Client: The target is a cupin type-2 domain-containing protein from unclassified Desulfovibrio, possibly just one domain of it. Its sequence: MTNQPPYRIADKERILETADARVTVMTLAPGQAIPVHRHSQVTDTTFCLAGIALVQLFDPDEGLRLTTGERAVAPPDRVHRVSNIGTIPCRLLLVQGPGRYDFLSA
The binder is a small two-helix protein of 83 residues. Its starting sequence: MSLEEIIEKILESLVESLINSGKADDKGKINLKYSVKAISDDEVEVEIENPDKKIKVKFKEPFSDFLDLLIDLVDKFFKELLQ

This is the structural model for those sequences.
């Protein structure tokens, strides 16, 4: 068995995880990213709490630059990537649901 | 973890982000208060305020609306309390 995350990040705190909802506070160091992925069921709402994040959506391509208090939404099956494009750590609130969480490489 | 505890941890993260993100002092701590109260067995009320404004959101089980209400709470926190 492996407990390795599918990607490397500076810090992660899972606040809620049920069969149909997941809420996480995550810190990305400058240049770190949640790699390109999708979720089969959940809507992935990303709030930037601090720093500067980029949420890239694909097919169609769209880049959403987030500063404190702004959010982006990736619907189910929408391929996306989340990265810290600033020079300080960025803090994210990830609200994922409804539905069963998964992490699928695009 | 209870609904109250979940909401309290989220609020703590929001407040911590304010303190850590500003080059100014900790004015957010001084000017911001919140409470999380169980109203009934299945209902929790969150109130957040600064000297000028107050927001209030109720979370209720079953959790069909929980994520939407949470997103609304976080959105209001940044848009109404931190202009």
């Amino acid at each position: 068995m492996t407990n390795q995350p599918p990607y490397r990040i500076a810090d992660k705190e899972r606040i809620l995880e049920t069969a149909d909802a997941r809420v996480t506070v995550m810190t990305l160091a400058p240049g770190q990213a949640i790699p390109v992925h999708r979720h089969s069921q959940v809507t992935d709402t990303t709030f930037c709490l601090a720093g500067i994040a980029l949420v890239q959506l694909f097919d169609p391509d769209e880049g959403l630059r987030l500063t404190t208090g702004e959010r982006a939404v990736a619907p189910p099956d929408r391929v996306h990537r989340v990265s810290n494009i600033g020079t300080i750590p960025c803090r994210l609130l990830l609200v994922q649901g409804p539905g069963r969480y998964d992490f699928l490489s695009a | 973890m209870s609904l109250e505890e979940i909401i309290e941890k989220i609020l703590e993260s929001l407040v911590e982000s304010l303190i850590n993100s500003g080059k100014a002092d900790d004015k957010g701590k001084i000017n911001l208060k919140y409470s999380v109260k169980a109203i009934s067995d299945d209902e929790v009320e969150v109130e957040i305020e600064n000297p000028d404004k107050k927001i209030k959101v109720k979370f209720k089980e079953p959790f069909s609306d929980f994520l939407d209400l949470l997103i609304d709470l976080v959105d209001k926190f940044f848009k109404e309390l931190l202009q």
What does the target offer at the site?

Consultant: Mostly a greasy strand surface: Ile15, Leu16, Val23, Val25, Phe47, Leu49 and Val95. Charged residues sit around it, namely Glu13, Arg71 and Arg91, and Thr68 lies on a neighboring loop. The binder covers this with both helices. On helix 1, Ile6 and Ile10 rest on Ile15, Lys9 pairs with Glu13, and Glu16 pairs with Arg91. On helix 2, Leu67, Leu70, Ile71, Val74 and Phe78 fill the greasy middle, while Asp75 pairs with Arg71. Every structure and every binding effect discussed here comes from computation, not from measurement.

Client: Take Ser13 to Gln, on helix 1. Imagine a mutant that differs from the starting design only there. How would its affinity for the target compare?

Consultant: Ser13 only grazes Ile15, Val25, Leu49 and Arg91. The predicted affinity is higher, so Gln13 is kept. It now lies against Val25, and Leu82 gains contact with Thr68, though Ile10 loses Val23 and Leu14 loses Leu49. The likely reason is length: glutamine reaches further than serine.

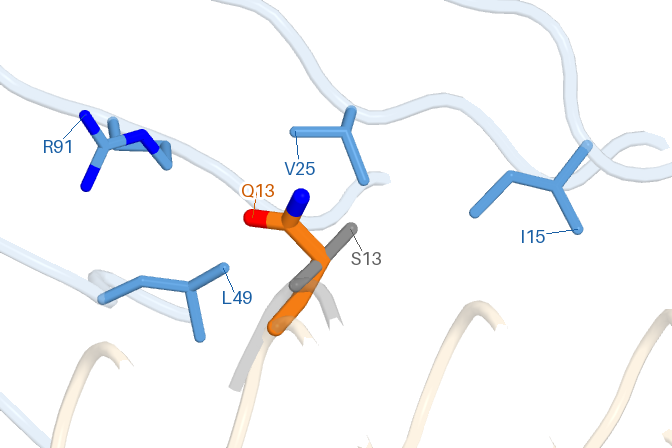
Ser13 to Gln, with the old side chain in gray, the new one in orange and the target's Ile15, Val25, Leu49 and Arg91 in blue. Dashes in these pictures mark polar contacts in a single prediction; the description keeps to bonds found in a majority of the models.

Client: Next, a double mutant: Gln13 to Trp with Ile71 to Pro. Could it give the binder a tighter hold on the target?

Consultant: Gln13 touches Val25, and Ile71, on helix 2, sits against Thr45, Phe47 and Val95. The prediction is a much looser hold, so both swaps are dropped. The model cannot place this mutant reliably, so there are no new contacts to read. Proline tends to break helices, which probably hurts, but the two swaps can't be separated.

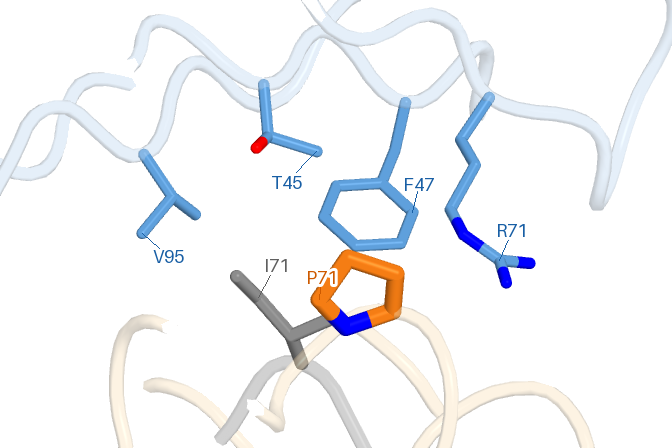
Ile71 to Pro, shown with the target's Thr45, Phe47, Arg71 and Val95.

Client: What about Phe78 to Asn, alone? Would it make the binder worse at binding the target, or better?

Consultant: Phe78, near the end of helix 2, covers Leu49, Thr68 and Gly69. The mutant is predicted to be far worse, and phenylalanine stays. Again the modelled placement is too uncertain to give contacts. The inference is that a small polar side chain cannot replace a large aromatic one against Leu49.

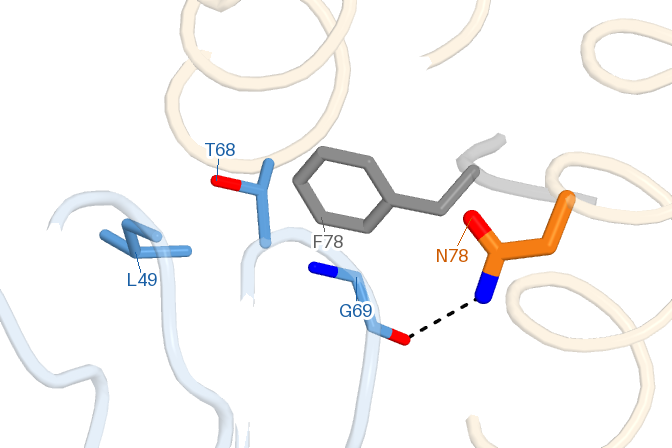
Phe78 to Asn, shown with the target's Leu49, Thr68 and Gly69.

Client: Then a gentler pair: Ile10 to Val and Phe78 to Tyr. How would the affinity compare with the best design so far?

Consultant: Ile10 rests on the target's Ile15, and Phe78 has the contacts just described. Predicted affinity is lower, so neither swap is carried forward. Val10 still meets Ile15 and Tyr78 still meets Leu49, Thr68 and Gly69, but Leu70 loses Val95 and Leu82 loses Thr68. Valine's smaller size may loosen the packing, though the pair hides which swap costs more.

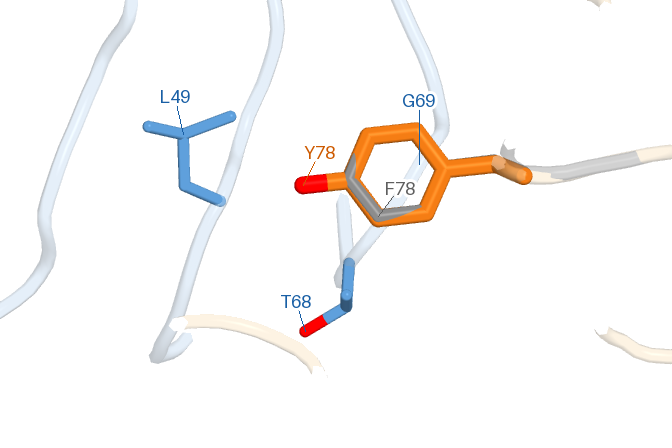
Phe78 to Tyr, shown with the target's Leu49, Thr68 and Gly69.

Client: Could Glu16 to Leu, together with Phe78 to Leu, tighten the hold?

Consultant: In the best design so far, Glu16 only brushes Arg91, while Phe78 is well packed. The predicted hold is looser, and the best design stands. Leu16 finds no steady partner, and Leu78 keeps Leu49 and Gly69 but loses Thr68. Gln13 does gain a hydrogen bond to Arg91, while Ser17 loses its own to the backbone of Leu49. Leucine is smaller than phenylalanine, which fits the lost contact, but the blame can't be divided.

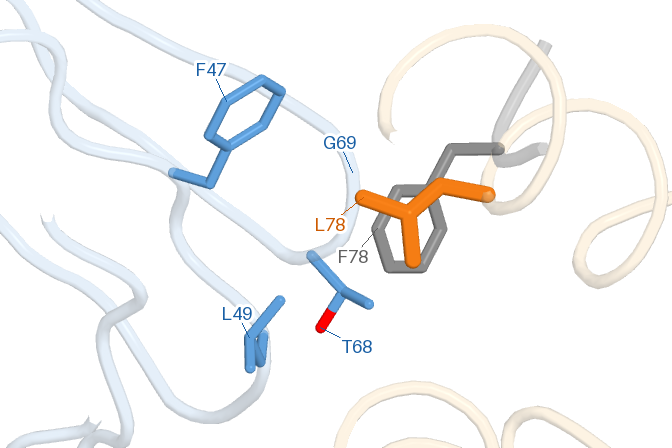
Phe78 to Leu, shown with the target's Phe47, Leu49, Thr68 and Gly69.

Client: Would Asp75 to Glu leave the binder worse, or better?

Consultant: Asp75, on helix 2, forms a salt bridge with Arg71. The prediction is neither: binding stays about the same, and aspartate is retained. Glu75 keeps the salt bridge and also lies against Phe47. Since the charge is unchanged, a similar result is reasonable.

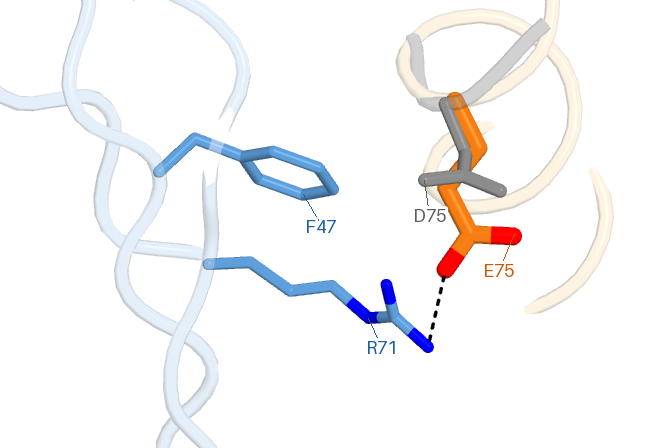
Asp75 to Glu, shown with the target's Phe47 and Arg71.

Client: Imagine a mutant with only Leu67 to Met. How would its affinity compare?

Consultant: Leu67, on helix 2, sits against Ala21, Val95 and Gly97. Predicted affinity is roughly unchanged, so leucine stays. Met67 keeps all those contacts and adds Gln96. One greasy side chain has replaced another of similar size, which probably explains the small effect.

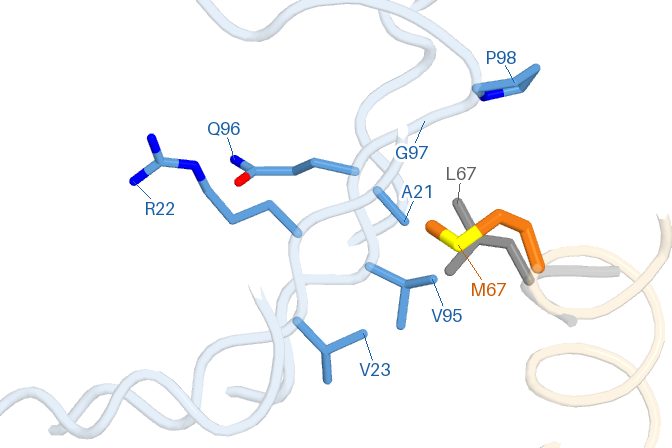
Leu67 to Met, shown with the target's Ala21, Arg22, Val23, Val95, Gln96, Gly97 and Pro98.

Client: And Leu70 to Met with Ile71 to Val? Could that pair give a tighter hold?

Consultant: Leu70 packs against Val23 and Val95, beside Ile71 with its Thr45, Phe47 and Val95 contacts. The hold is predicted to be looser, so both originals remain. Val71 keeps its partners, but Met70 now just skims Val95. New contacts from Gln13 to Arg91 and Asp75 to Phe47 evidently don't compensate. Poorer packing by Met70 is the likelier cause, though the pairing leaves that open.

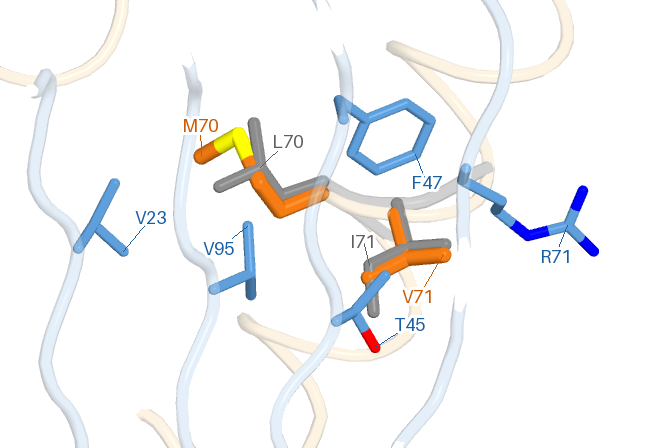
Leu70 to Met and Ile71 to Val, shown with the target's Val23, Thr45, Phe47, Arg71 and Val95.

Client: Suppose both positions get bigger aromatics: Ile6 to Tyr and Phe78 to Trp. Worse, or better?

Consultant: Ile6 touches Ile15 from helix 1, and Phe78 covers Leu49, Thr68 and Gly69. The mutant is predicted to be far worse and is set aside. Tyr6 reaches both Ile15 and Leu16, but Trp78 loses Leu49, Lys9 leaves Ile15, and Leu82 leaves Thr68. Extra bulk may be pushing neighbors out of place; which swap does more harm is unclear.

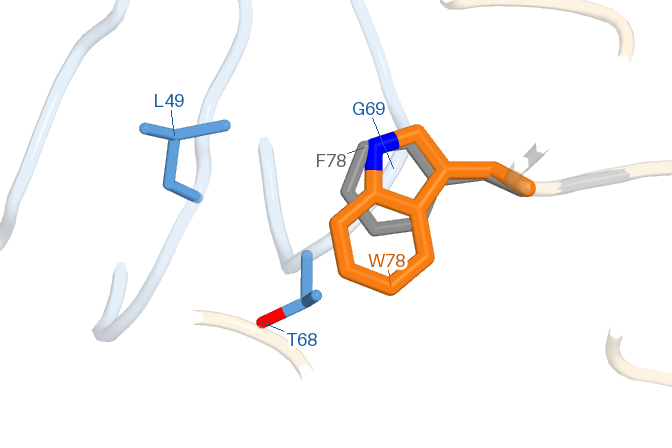
Phe78 to Trp, shown with the target's Leu49, Thr68 and Gly69.

Client: On helix 1, take Glu16 to Tyr with Ser17 to Leu. How would that affinity compare with the best design so far?

Consultant: Glu16 barely meets Arg91. Ser17 lies on Leu49, and its side chain hydrogen-bonds to that residue's backbone. Predicted affinity is much lower, so the pair is rejected. No trustworthy placement emerges for the new side chains. Leucine cannot make serine's hydrogen bond, a plausible part of the loss, but the swaps came together.

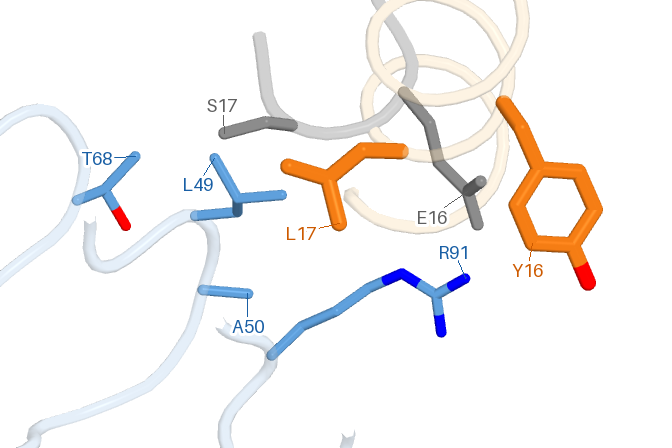
Glu16 to Tyr and Ser17 to Leu, shown with the target's Leu49, Ala50, Thr68 and Arg91.

Client: Now Ser21 to Glu, near the end of helix 1, with Asp75 to Lys. Could this mutant hold the target more tightly?

Consultant: Ser21 hardly meets Thr68, while Asp75 has its salt bridge with Arg71. The prediction is a tighter hold, so Glu21 and Lys75 are both carried forward alongside Gln13. Glu21 hydrogen-bonds to Thr68. Lys75 lies along Phe47 and Arg71, despite sharing Arg71's positive charge. Gln13 gains hydrogen bonds to Arg91, and Glu16 settles against that arginine too. Glu21's longer polar side chain may help at Thr68, but the gain can't be assigned to either swap.

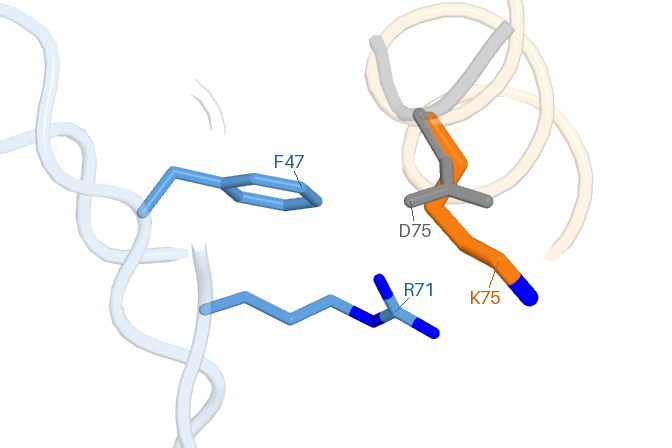
Asp75 to Lys, shown with the target's Phe47 and Arg71.

Client: With those in place, would Ile10 to Thr make the binder worse, or better?

Consultant: Ile10 still packs against Ile15. The mutant is predicted to be far worse, and isoleucine stays. The model gives no dependable placement to explain the loss in detail. Threonine is smaller and more polar, a poor match for a greasy neighbor like Ile15.

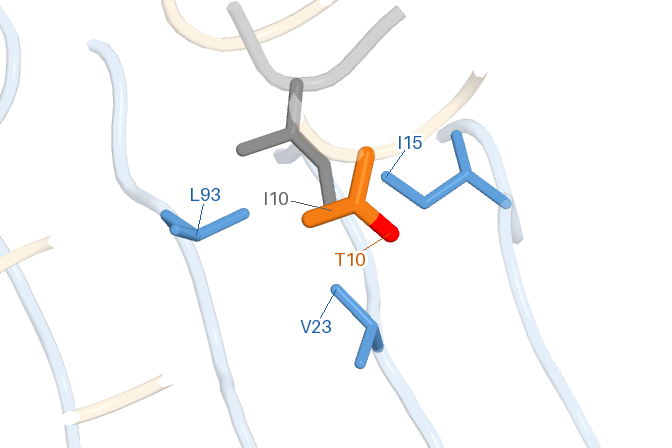
Ile10 to Thr, shown with the target's Ile15, Val23 and Leu93.

Client: Imagine Ile6 to Lys and Ile10 to Val together. How would the affinity compare?

Consultant: Both isoleucines rest on the target's Ile15. Predicted affinity is much lower, so neither swap is adopted. Where the new side chains would sit is left unresolved. A charged lysine is ill suited to the greasy patch of Ile15, though valine at position 10 may share the blame.

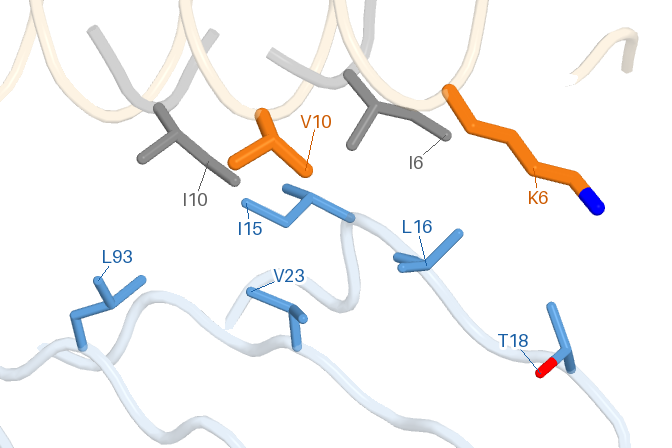
Ile6 to Lys and Ile10 to Val, shown with the target's Ile15, Leu16, Thr18, Val23 and Leu93.

Client: Could Leu67 to Ser give a tighter hold?

Consultant: Leu67 has the same partners as before: Ala21, Val95 and Gly97. The hold is predicted to stay similar, and leucine is kept. Ser67 touches only Gly97, but Ile6 gains Leu16 and Ile10 gains Val23. Those new greasy contacts may offset the ones lost.

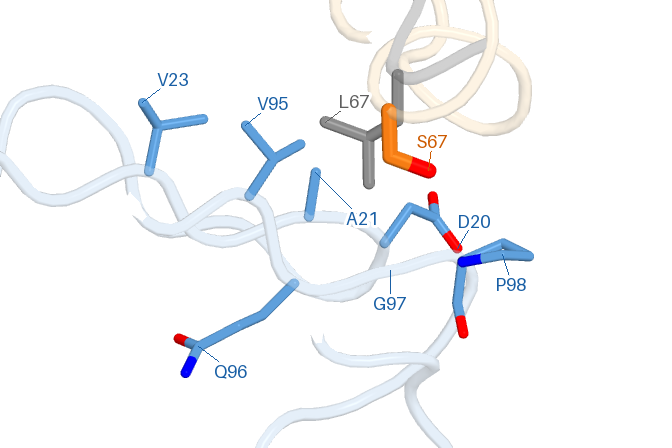
Leu67 to Ser, shown with the target's Asp20, Ala21, Val23, Val95, Gln96, Gly97 and Pro98.

Client: And Val74 to Gln with Lys75 to Tyr: worse, or better?

Consultant: Val74 sits on Phe47 and Leu93, and Lys75 lies along Phe47 and Arg71. The prediction is far worse, so valine and lysine stay. The mutant's pose is too doubtful to interpret. Putting polar glutamine beside Phe47 and Leu93 is a likely problem, but tyrosine's share is unknown.

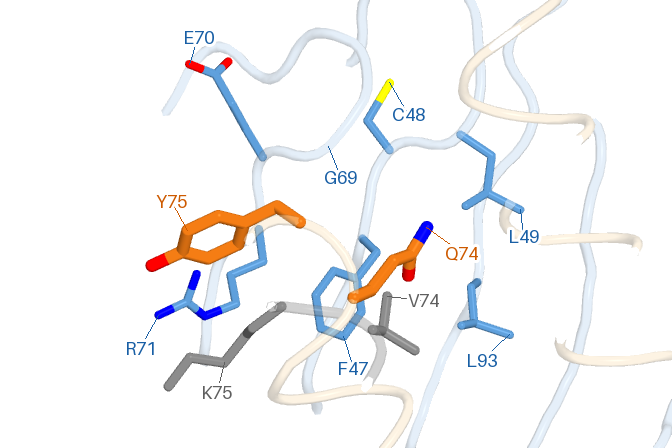
Val74 to Gln and Lys75 to Tyr, laid onto the earlier design's pose, with the target's Phe47, Cys48, Leu49, Gly69, Glu70, Arg71 and Leu93.

Client: Consider Ile71 to Thr by itself. How would its affinity compare with the best design so far?

Consultant: Ile71 spans Thr45, Phe47 and Val95. Predicted affinity is much lower, and the swap is refused. Thr71 holds on to Phe47 alone, and Ile6 loses Ile15, while Ser17 gains packing on Leu49. Threonine's smaller, more polar side chain probably fills this greasy spot poorly.

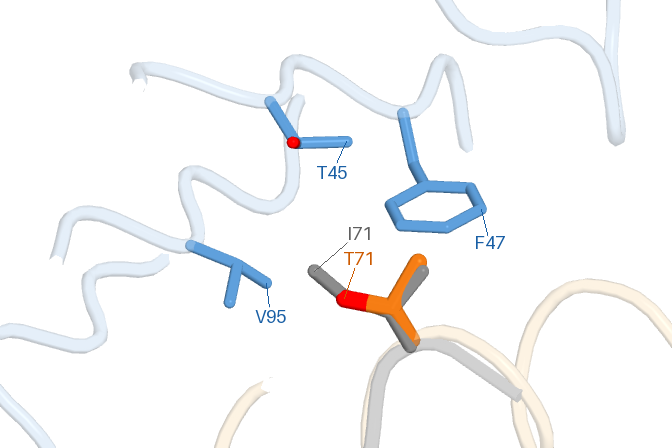
Ile71 to Thr, shown with the target's Thr45, Phe47 and Val95.

Client: Then Ser17 to Val with Gly22 to Leu, in the loop after helix 1. Could that tighten the hold?

Consultant: Ser17 hydrogen-bonds to the backbone of Leu49, and Gly22 has no steady contact. A much looser hold is predicted, so both residues stay as they are. Val17 packs on Leu49 but has no polar group to replace the hydrogen bond. Leu22 still finds nothing, and Gln13 and Glu16 both lose Arg91. The two effects remain tangled.

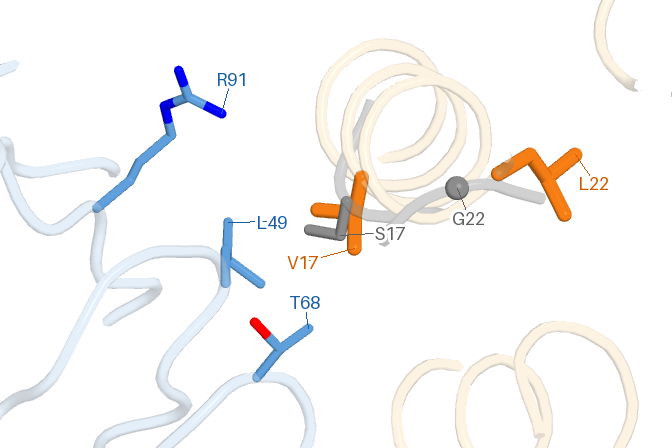
Ser17 to Val and Gly22 to Leu, shown with the target's Leu49, Thr68 and Arg91.

Client: Which design comes out best overall?

Consultant: The one carrying Gln13, Glu21 and Lys75, predicted to bind far better than the starting design. Its sequence: MSLEEIIEKILEQLVESLINEGKADDKGKINLKYSVKAISDDEVEVEIENPDKKIKVKFKEPFSDFLDLLIDLVKKFFKELLQ

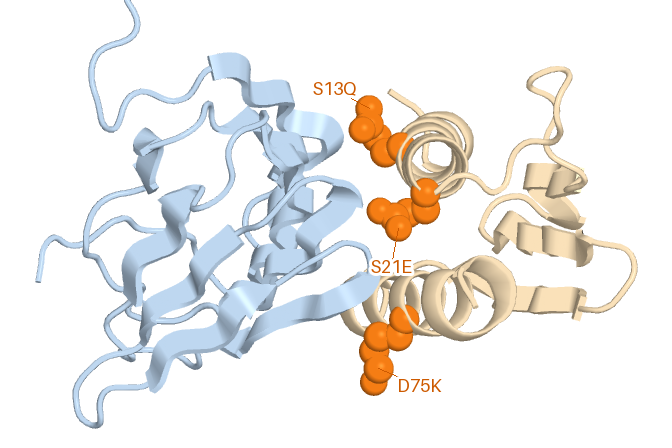
The whole final complex, with the target in pale blue, the binder in pale orange and the side chains that differ from the start as orange spheres.

Client: So what does this target want from a binder?

Consultant: Above all, the predictions favor well-fitted greasy side chains on the strand surface. Position 71 wants isoleucine, since threonine alone costs a lot. Position 78 wants phenylalanine: asparagine alone is far worse, and tyrosine, leucine and tryptophan all appear in losing pairs. Position 10 wants isoleucine too, as threonine alone fails badly and valine appears only in losing pairs. Keeping Ile6, Leu70 and Val74 also looks wise, on weaker evidence from paired swaps. Position 67 is forgiving, accepting methionine or serine.

Around that core, polar reach seems to help. Gln13 improves the prediction by itself, and Glu21 suits Thr68, though its benefit is entangled with Lys75. Position 75 tolerates aspartate or glutamate, and lysine does well in company with Glu21. Ser17 is best left small and polar, with the caveat that its replacements were always paired.

What to avoid is polar or undersized residues facing Ile15, Phe47 or Leu49, and, more tentatively, extra bulk at positions 6 and 78 or proline within helix 2.